The target is RecQ-mediated genome instability protein 2: MAGDAPGPPVKVLAAQLRGAVRGAGGTWLLGRAEAGRAPLRLRAVWMQGTVLEVERGGARGGSARLQDGSGPFTVLGVEEVPKGRPCLSAGKYVMVMGVVRSCSPEPILRAIKMTDLSENPVHKNMWSLEVEDLQRVIP

The starting binder is a nanobody (VHH): QLQLVESGGGLVQAGGSLRLSCTASGSMGAAGWFRQGPGKEREFVAVISASGTSTYYVDSVKGRFTISRDNAKNTLYLQMNSLKSEDTAVYYCAAKGYYSPDFHYWGKGTRVTVSS

Residues are numbered sequentially along each chain, not by an antibody scheme. Much of the site is helical, spanning target Val122 to Val137, where nonpolar Met126 and Leu129 mix with acidic Glu130, Glu132 and Asp133. The target's strands contribute Trp46, Met95 and Thr115, and its loops Pro8, Lys11 and Leu117. The starting binder meets the helical part largely through residues 44 to 56, while residues 96 to 101 reach from there to the strands and loops. All structures and effects described here are computational predictions, untested by experiment.

## Variant 1

Ser54 to Tyr with Lys96 to Phe is predicted to impair binding. In the parent sequence, binder Ser54 lies against target Leu129, and binder Lys96 forms a salt bridge with target Glu130. Giving up that charge pair without compensation may be costly, but the variant has no reliable pose in which to check.

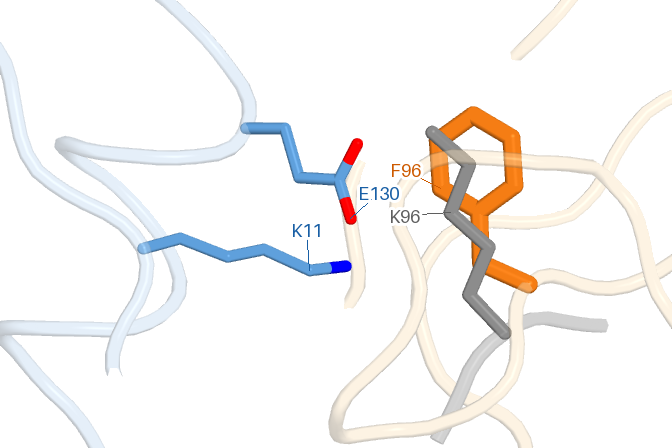
Lys96 to Phe, with the old side chain gray, the new one orange, and target Lys11 and Glu130 blue. In every panel, a dashed line is a polar contact in that particular model; the text goes by what most predictions agree on, which may be fewer bonds.

## Variant 2

With Ser54 to Thr and Pro101 to Glu, predicted affinity falls sharply. Binder Ser54 rests on target Leu129 in the parent sequence, and binder Pro101 on target Trp46 and Met95. The variant cannot be placed confidently, though a carboxylate plausibly suits that nonpolar patch poorly.

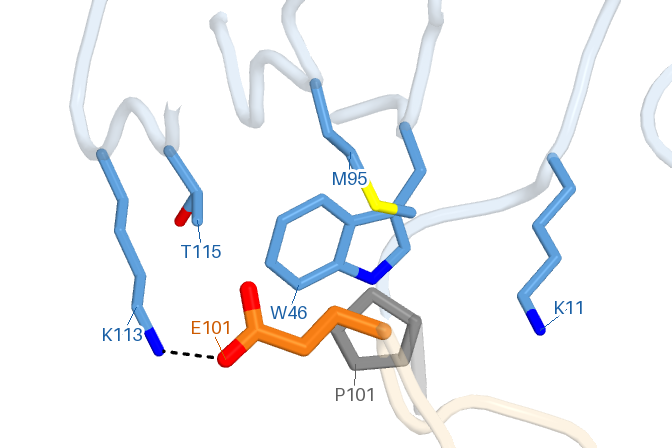
Pro101 to Glu, with target Lys11, Trp46, Met95, Lys113 and Thr115.

## Variant 3

Ala50 to Leu with Lys96 to Phe comes out behind in the prediction. Binder Ala50 hydrogen-bonds to target Asp133 through its backbone, which leucine could also do, whereas phenylalanine cannot keep the salt bridge to target Glu130. The new pose is too uncertain to assign blame.

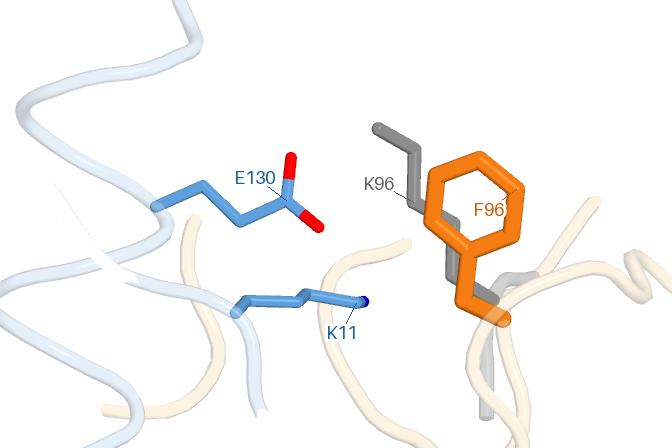
Lys96 to Phe, overlaid on the parent pose, with target Lys11 and Glu130.

## Variant 4

Predicted binding is much weaker after Ser51 to Lys and Lys96 to Tyr. Binder Ser51 hydrogen-bonds to target Asp133 through both backbone and hydroxyl. The edits remove that hydroxyl and the charge paired with target Glu130, a possible double cost, although no dependable pose emerges.

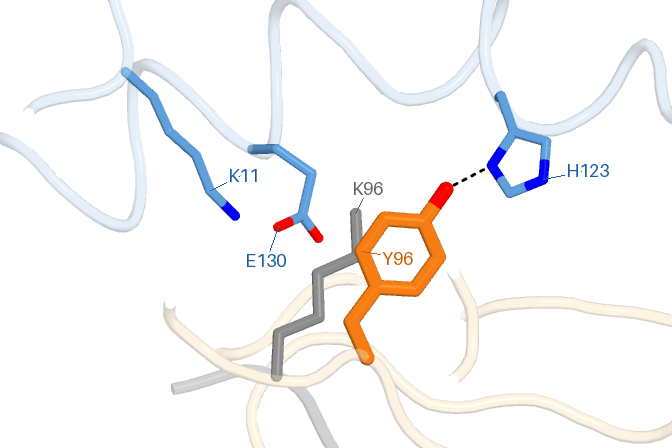
Lys96 to Tyr, with target Lys11, His123 and Glu130.

## Variant 5

Ser54 to Tyr with Ser100 to Gly is predicted to improve binding. Binder Tyr54 keeps the contact with target Leu129 and extends to Asp133, while binder Gly100 retains the backbone hydrogen bond to target Lys11. Binder Ala50 gains contact with target Leu134 and Val137, though binder Thr53 loses its bond to Asp133. The ring may help by covering more of the helix, but its effect cannot be separated from the glycine's. Both edits enter the parent sequence.

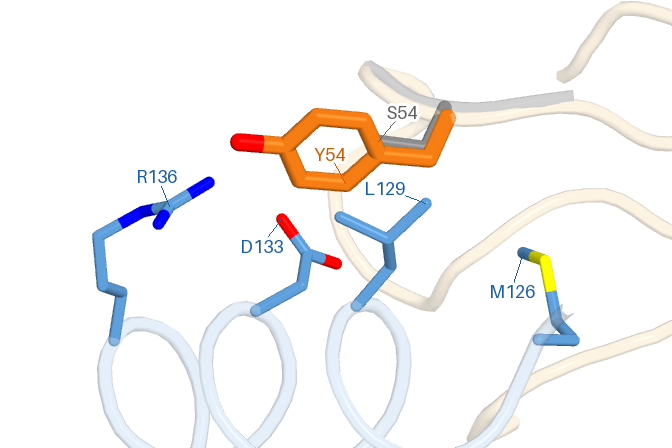
Ser54 to Tyr, with target Met126, Leu129, Asp133 and Arg136.

## Variant 6

Ser51 to Tyr with Tyr98 to Asp comes out far behind in the prediction. Binder Tyr98 lies against target Leu134, Val137 and Ile138, whereas aspartate finds no stable partner. Binder Tyr51 touches target Asp133 and Val137 but lacks serine's side-chain hydrogen bond, and the binder shifts. A short, charged residue is probably a poor match for the aliphatic patch.

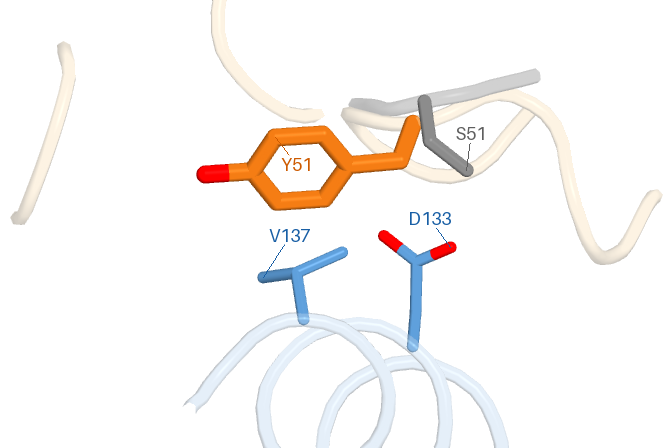
Ser51 to Tyr, with the parent overlaid on the new pose beside target Asp133 and Val137.

## Variant 7

Predicted affinity falls steeply with Lys96 to Arg and Gly100 to Ser. Binder Arg96 preserves the salt bridge to target Glu130 but brings its positive charge near target Lys11, suggesting repulsion. Binder Ser100 keeps the backbone bond to that lysine. These modest contact changes do not fully explain so large a drop.

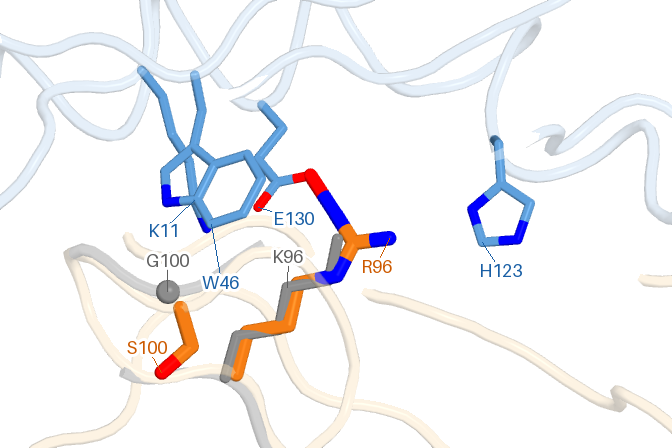
Lys96 to Arg and Gly100 to Ser, with target Lys11, Trp46, His123 and Glu130.

## Variant 8

Tyr56 to Gln and Tyr99 to Met are together predicted to impair binding severely. Binder Tyr56 contacts target Val122, Asn125 and Met126, with a hydrogen bond to Asn125; glutamine keeps only Met126. Binder Met99 still reaches target Ile138 but loses Pro8 and the backbone bond to Trp46. Flexible chains seem to cover these surfaces less well than rings.

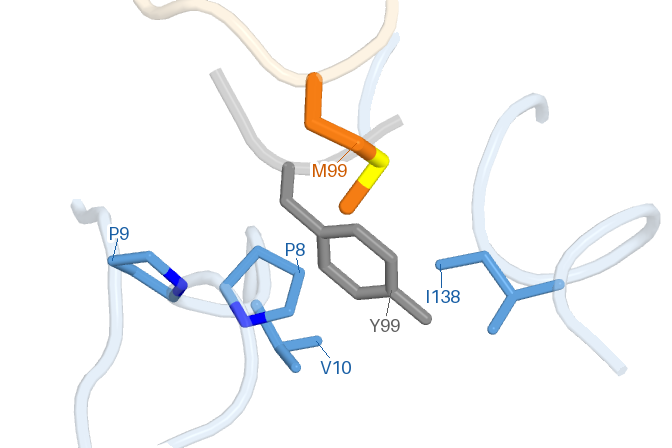
Tyr99 to Met, with target Pro8, Pro9, Val10 and Ile138.

## Variant 9

After Tyr54 to Arg and Pro101 to Gly, predicted binding is far weaker. The edits remove one binder ring from target Leu129 and Asp133 and another from target Trp46 and Met95. Lost packing and a looser loop are plausible causes, but the variant's placement is unresolved.

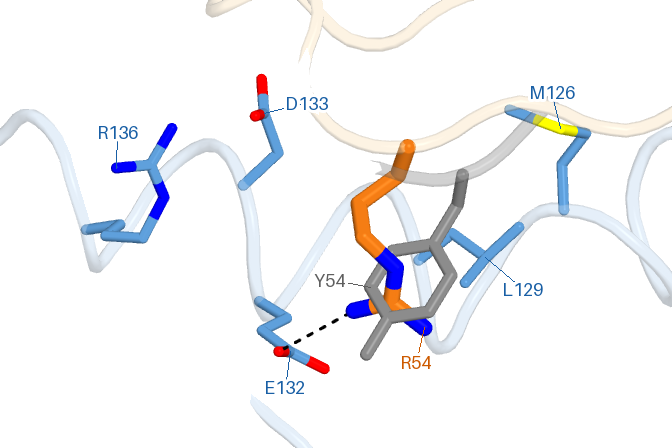
Tyr54 to Arg, with target Met126, Leu129, Glu132, Asp133 and Arg136.

## Variant 10

Gly100 to Ser with Pro101 to Thr comes out behind in the prediction. Binder Ser100 still bonds to target Lys11, and binder Thr101 still meets target Trp46 and Met95. Farther away, binder Ala30, Phe44 and Val47 lose their contacts with the helical region, so the altered loop may change how the nanobody sits.

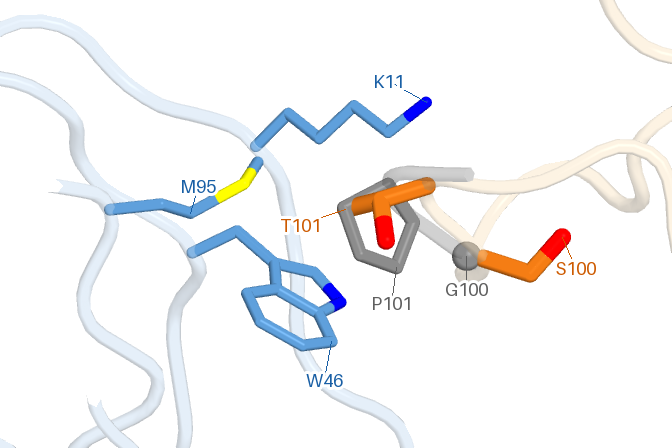
Pro101 to Thr and Gly100 to Ser, with target Lys11, Trp46 and Met95.

## Variant 11

With Ala50 to Leu and Lys96 to Arg, predicted affinity falls a long way. In the parent sequence, binder Ala50 sits against target Leu134 and Val137, and binder Lys96 pairs with target Glu130. No trustworthy pose shows the new contacts. Arginine at 96 is shared with variant 7, which casts suspicion on it without isolating it.

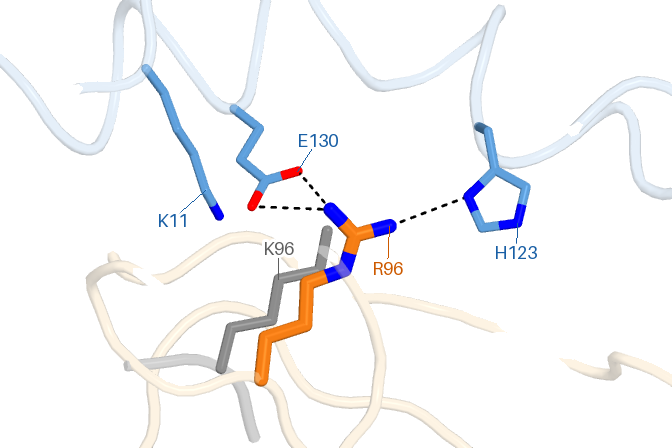
Lys96 to Arg, with target Lys11, His123 and Glu130.

## Variant 12

Tyr98 to Gly with Tyr99 to Pro gives weaker predicted binding. Binder Gly98 gives up target Leu134, Val137 and Ile138. Binder Pro99 only grazes target Trp46 and Met95, losing Pro8, Ile138 and the backbone bond to Trp46. The binder moves, probably because both rings are gone and the loop's backbone preferences change.

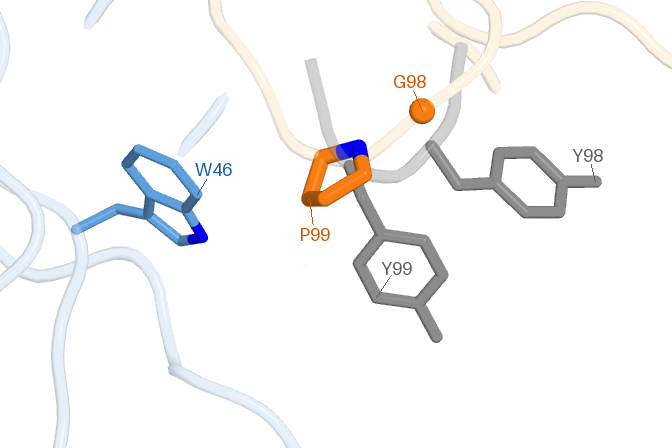
Tyr99 to Pro and Tyr98 to Gly, with the parent overlaid on the new pose beside target Trp46.

## Variant 13

Ser49 to Glu with Tyr98 to Phe is predicted to impair binding. Binder Ser49 hydrogen-bonds to target Asp133, whereas glutamate loses that bond and puts a negative charge beside target Glu130 and Asp133. Binder Phe98 keeps target Leu134 and Val137 but not Ile138. Repulsion is a likely cause, although either edit could contribute.

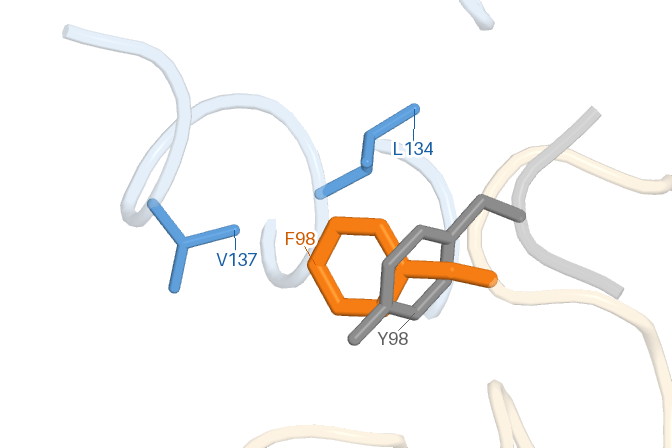
Tyr98 to Phe, with the parent overlaid on the new pose beside target Leu134 and Val137.

## Variant 14

With Ser49 to Thr and Ala50 to Leu, predicted affinity rises. Both binder positions keep their hydrogen bonds to target Asp133, though Leu50 lacks alanine's contacts with target Leu134 and Val137. New hydrogen bonds join binder Thr53 to target Arg136 and binder Tyr54 to target Glu132, while binder Gly97 loses its bond to target Lys11. The same new bonds appear in variant 12, so they cannot alone explain the gain. Both edits are carried forward.

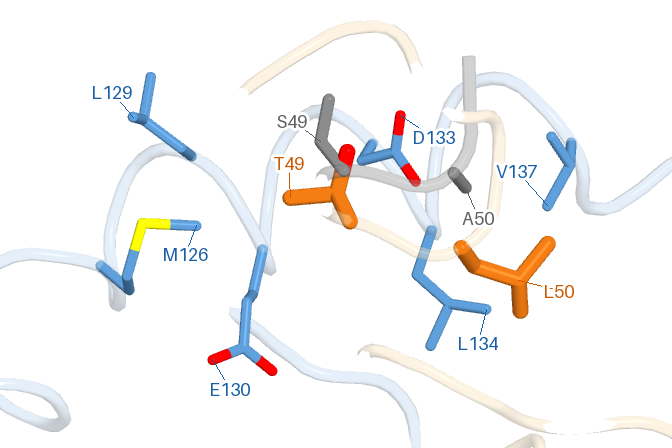
Ser49 to Thr and Ala50 to Leu, with target Met126, Leu129, Glu130, Asp133, Leu134 and Val137.

## Variant 15

Tyr54 to Val with Phe103 to Leu comes out far behind in the prediction. Binder Val54 reaches only target Leu129, losing tyrosine's contacts with Glu132 and Asp133, including the hydrogen bond. Binder Phe103 rests on target His123, which leucine merely brushes. Both replacements appear too small to span the surface that the rings cover.

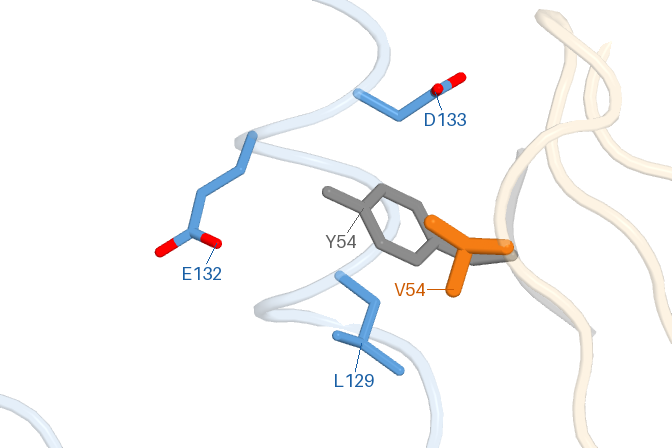
Tyr54 to Val, with target Leu129, Glu132 and Asp133.

## Variant 16

Predicted binding is weaker with Tyr56 to Leu and Phe103 to Val. Binder Leu56 stays against target Asn125 and Met126 but cannot supply tyrosine's hydrogen bond, and binder Val103 loses hold of target His123. Bonds to target Arg136 and Lys11 also disappear elsewhere. Nonpolar character alone seems insufficient for this pair of positions.

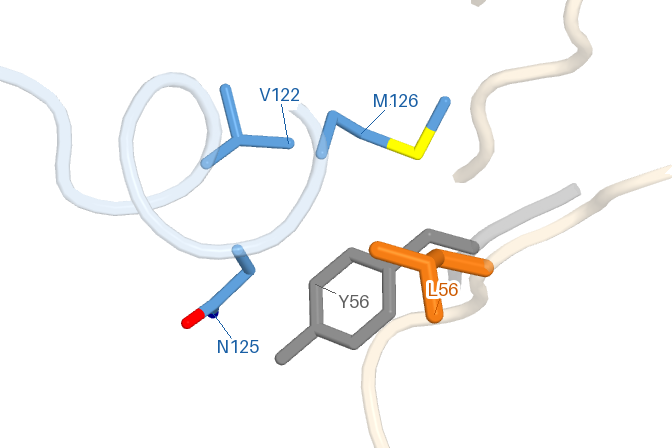
Tyr56 to Leu, with target Val122, Asn125 and Met126.

## Variant 17

Lys96 to Phe with Pro101 to Tyr comes out ahead in the prediction. Binder Phe96 trades the salt bridge for packing across target His123, Met126 and Glu130. Binder Tyr101 keeps target Trp46 and Met95, adds Thr115 and Leu117, and hydrogen-bonds to Thr115. The broader coverage plausibly outweighs the lost charge pair. Since Phe96 also occurs in variants 1 and 3, it may depend on Tyr101 or the intervening edits, or simply be tolerated here. Both edits join the parent sequence.

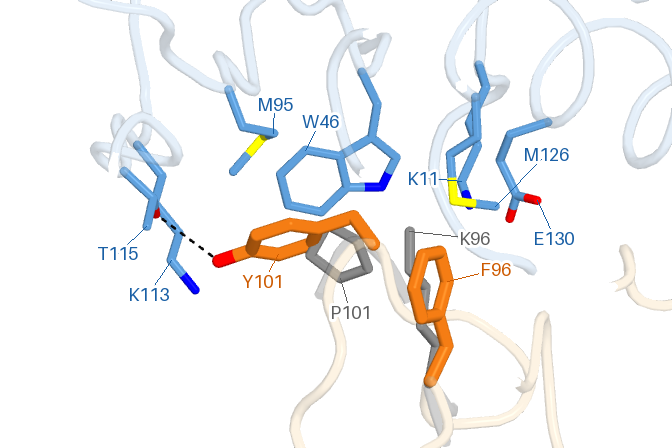
Pro101 to Tyr and Lys96 to Phe, with target Lys11, Trp46, Met95, Lys113, Thr115, Met126 and Glu130.

## Variant 18

Tyr54 to Val with Tyr101 to Arg is predicted to impair binding greatly. The binder loses the rings that hydrogen-bond to target Glu132 and Thr115. Arginine may be ill suited to the nonpolar surface of target Trp46, Met95 and Leu117, but no reliable pose confirms this, and Val54 also features in variant 15's large drop.

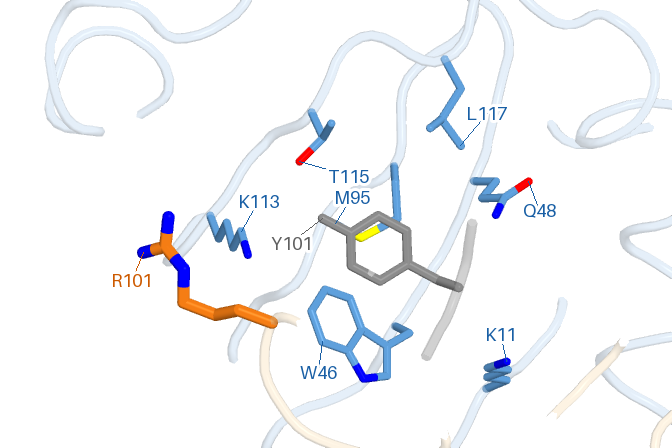
Tyr101 to Arg, overlaid on the parent pose, with target Lys11, Trp46, Gln48, Met95, Lys113, Thr115 and Leu117.

## Final design

The best design overall is variant 17: QLQLVESGGGLVQAGGSLRLSCTASGSMGAAGWFRQGPGKEREFVAVITLSGTYTYYVDSVKGRFTISRDNAKNTLYLQMNSLKSEDTAVYYCAAFGYYGYDFHYWGKGTRVTVSS

It carries Ser49 to Thr, Ala50 to Leu, Ser54 to Tyr, Lys96 to Phe, Ser100 to Gly and Pro101 to Tyr. Its interface is modelled with confidence, and its predicted binding is far stronger than that of the starting nanobody.

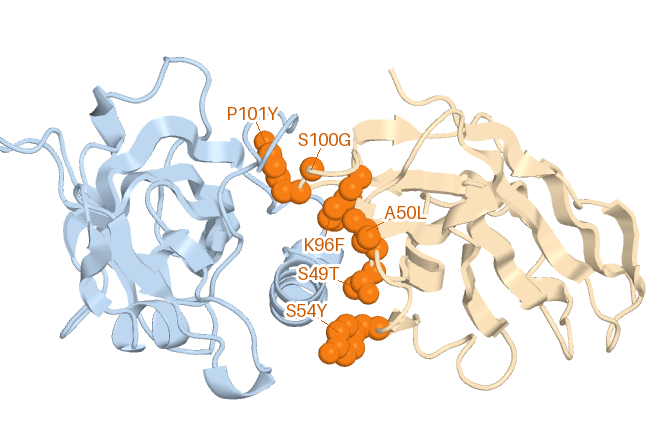
The final complex, with the target pale blue, the binder pale orange and side chains that differ from the start as orange spheres.

Because the edits come in pairs, preferences at single positions are inferences. Along the helical region, the predictions favor small hydroxyl residues at binder positions 49 and 51, which join the backbone of residue 50 in hydrogen-bonding to target Asp133. Binder Thr53 adds a bond to target Arg136. Tyrosines at binder positions 54 and 56 combine packing with hydrogen bonds to target Glu132 and Asn125, respectively, while nonpolar binder Phe44, Val47 and Phe103 cover target Val122, His123 and Met126.

On the strands, the predictions favor binder Tyr101, which spans target Trp46, Met95 and Leu117 and bonds to Thr115. Binder position 96 does well as phenylalanine alongside that tyrosine, and otherwise as lysine paired with target Glu130. Binder Tyr99 and the Gly100 backbone hold target Pro8 and Lys11.

The predictions disfavor variants with acidic residues at binder positions 49 or 98, arginine at 96, charged residues at 101, or non-aromatic replacements for the rings at 54, 56, 98, 99 and 103. Overall, they favor broad aromatic packing secured by hydrogen bonds from uncharged groups.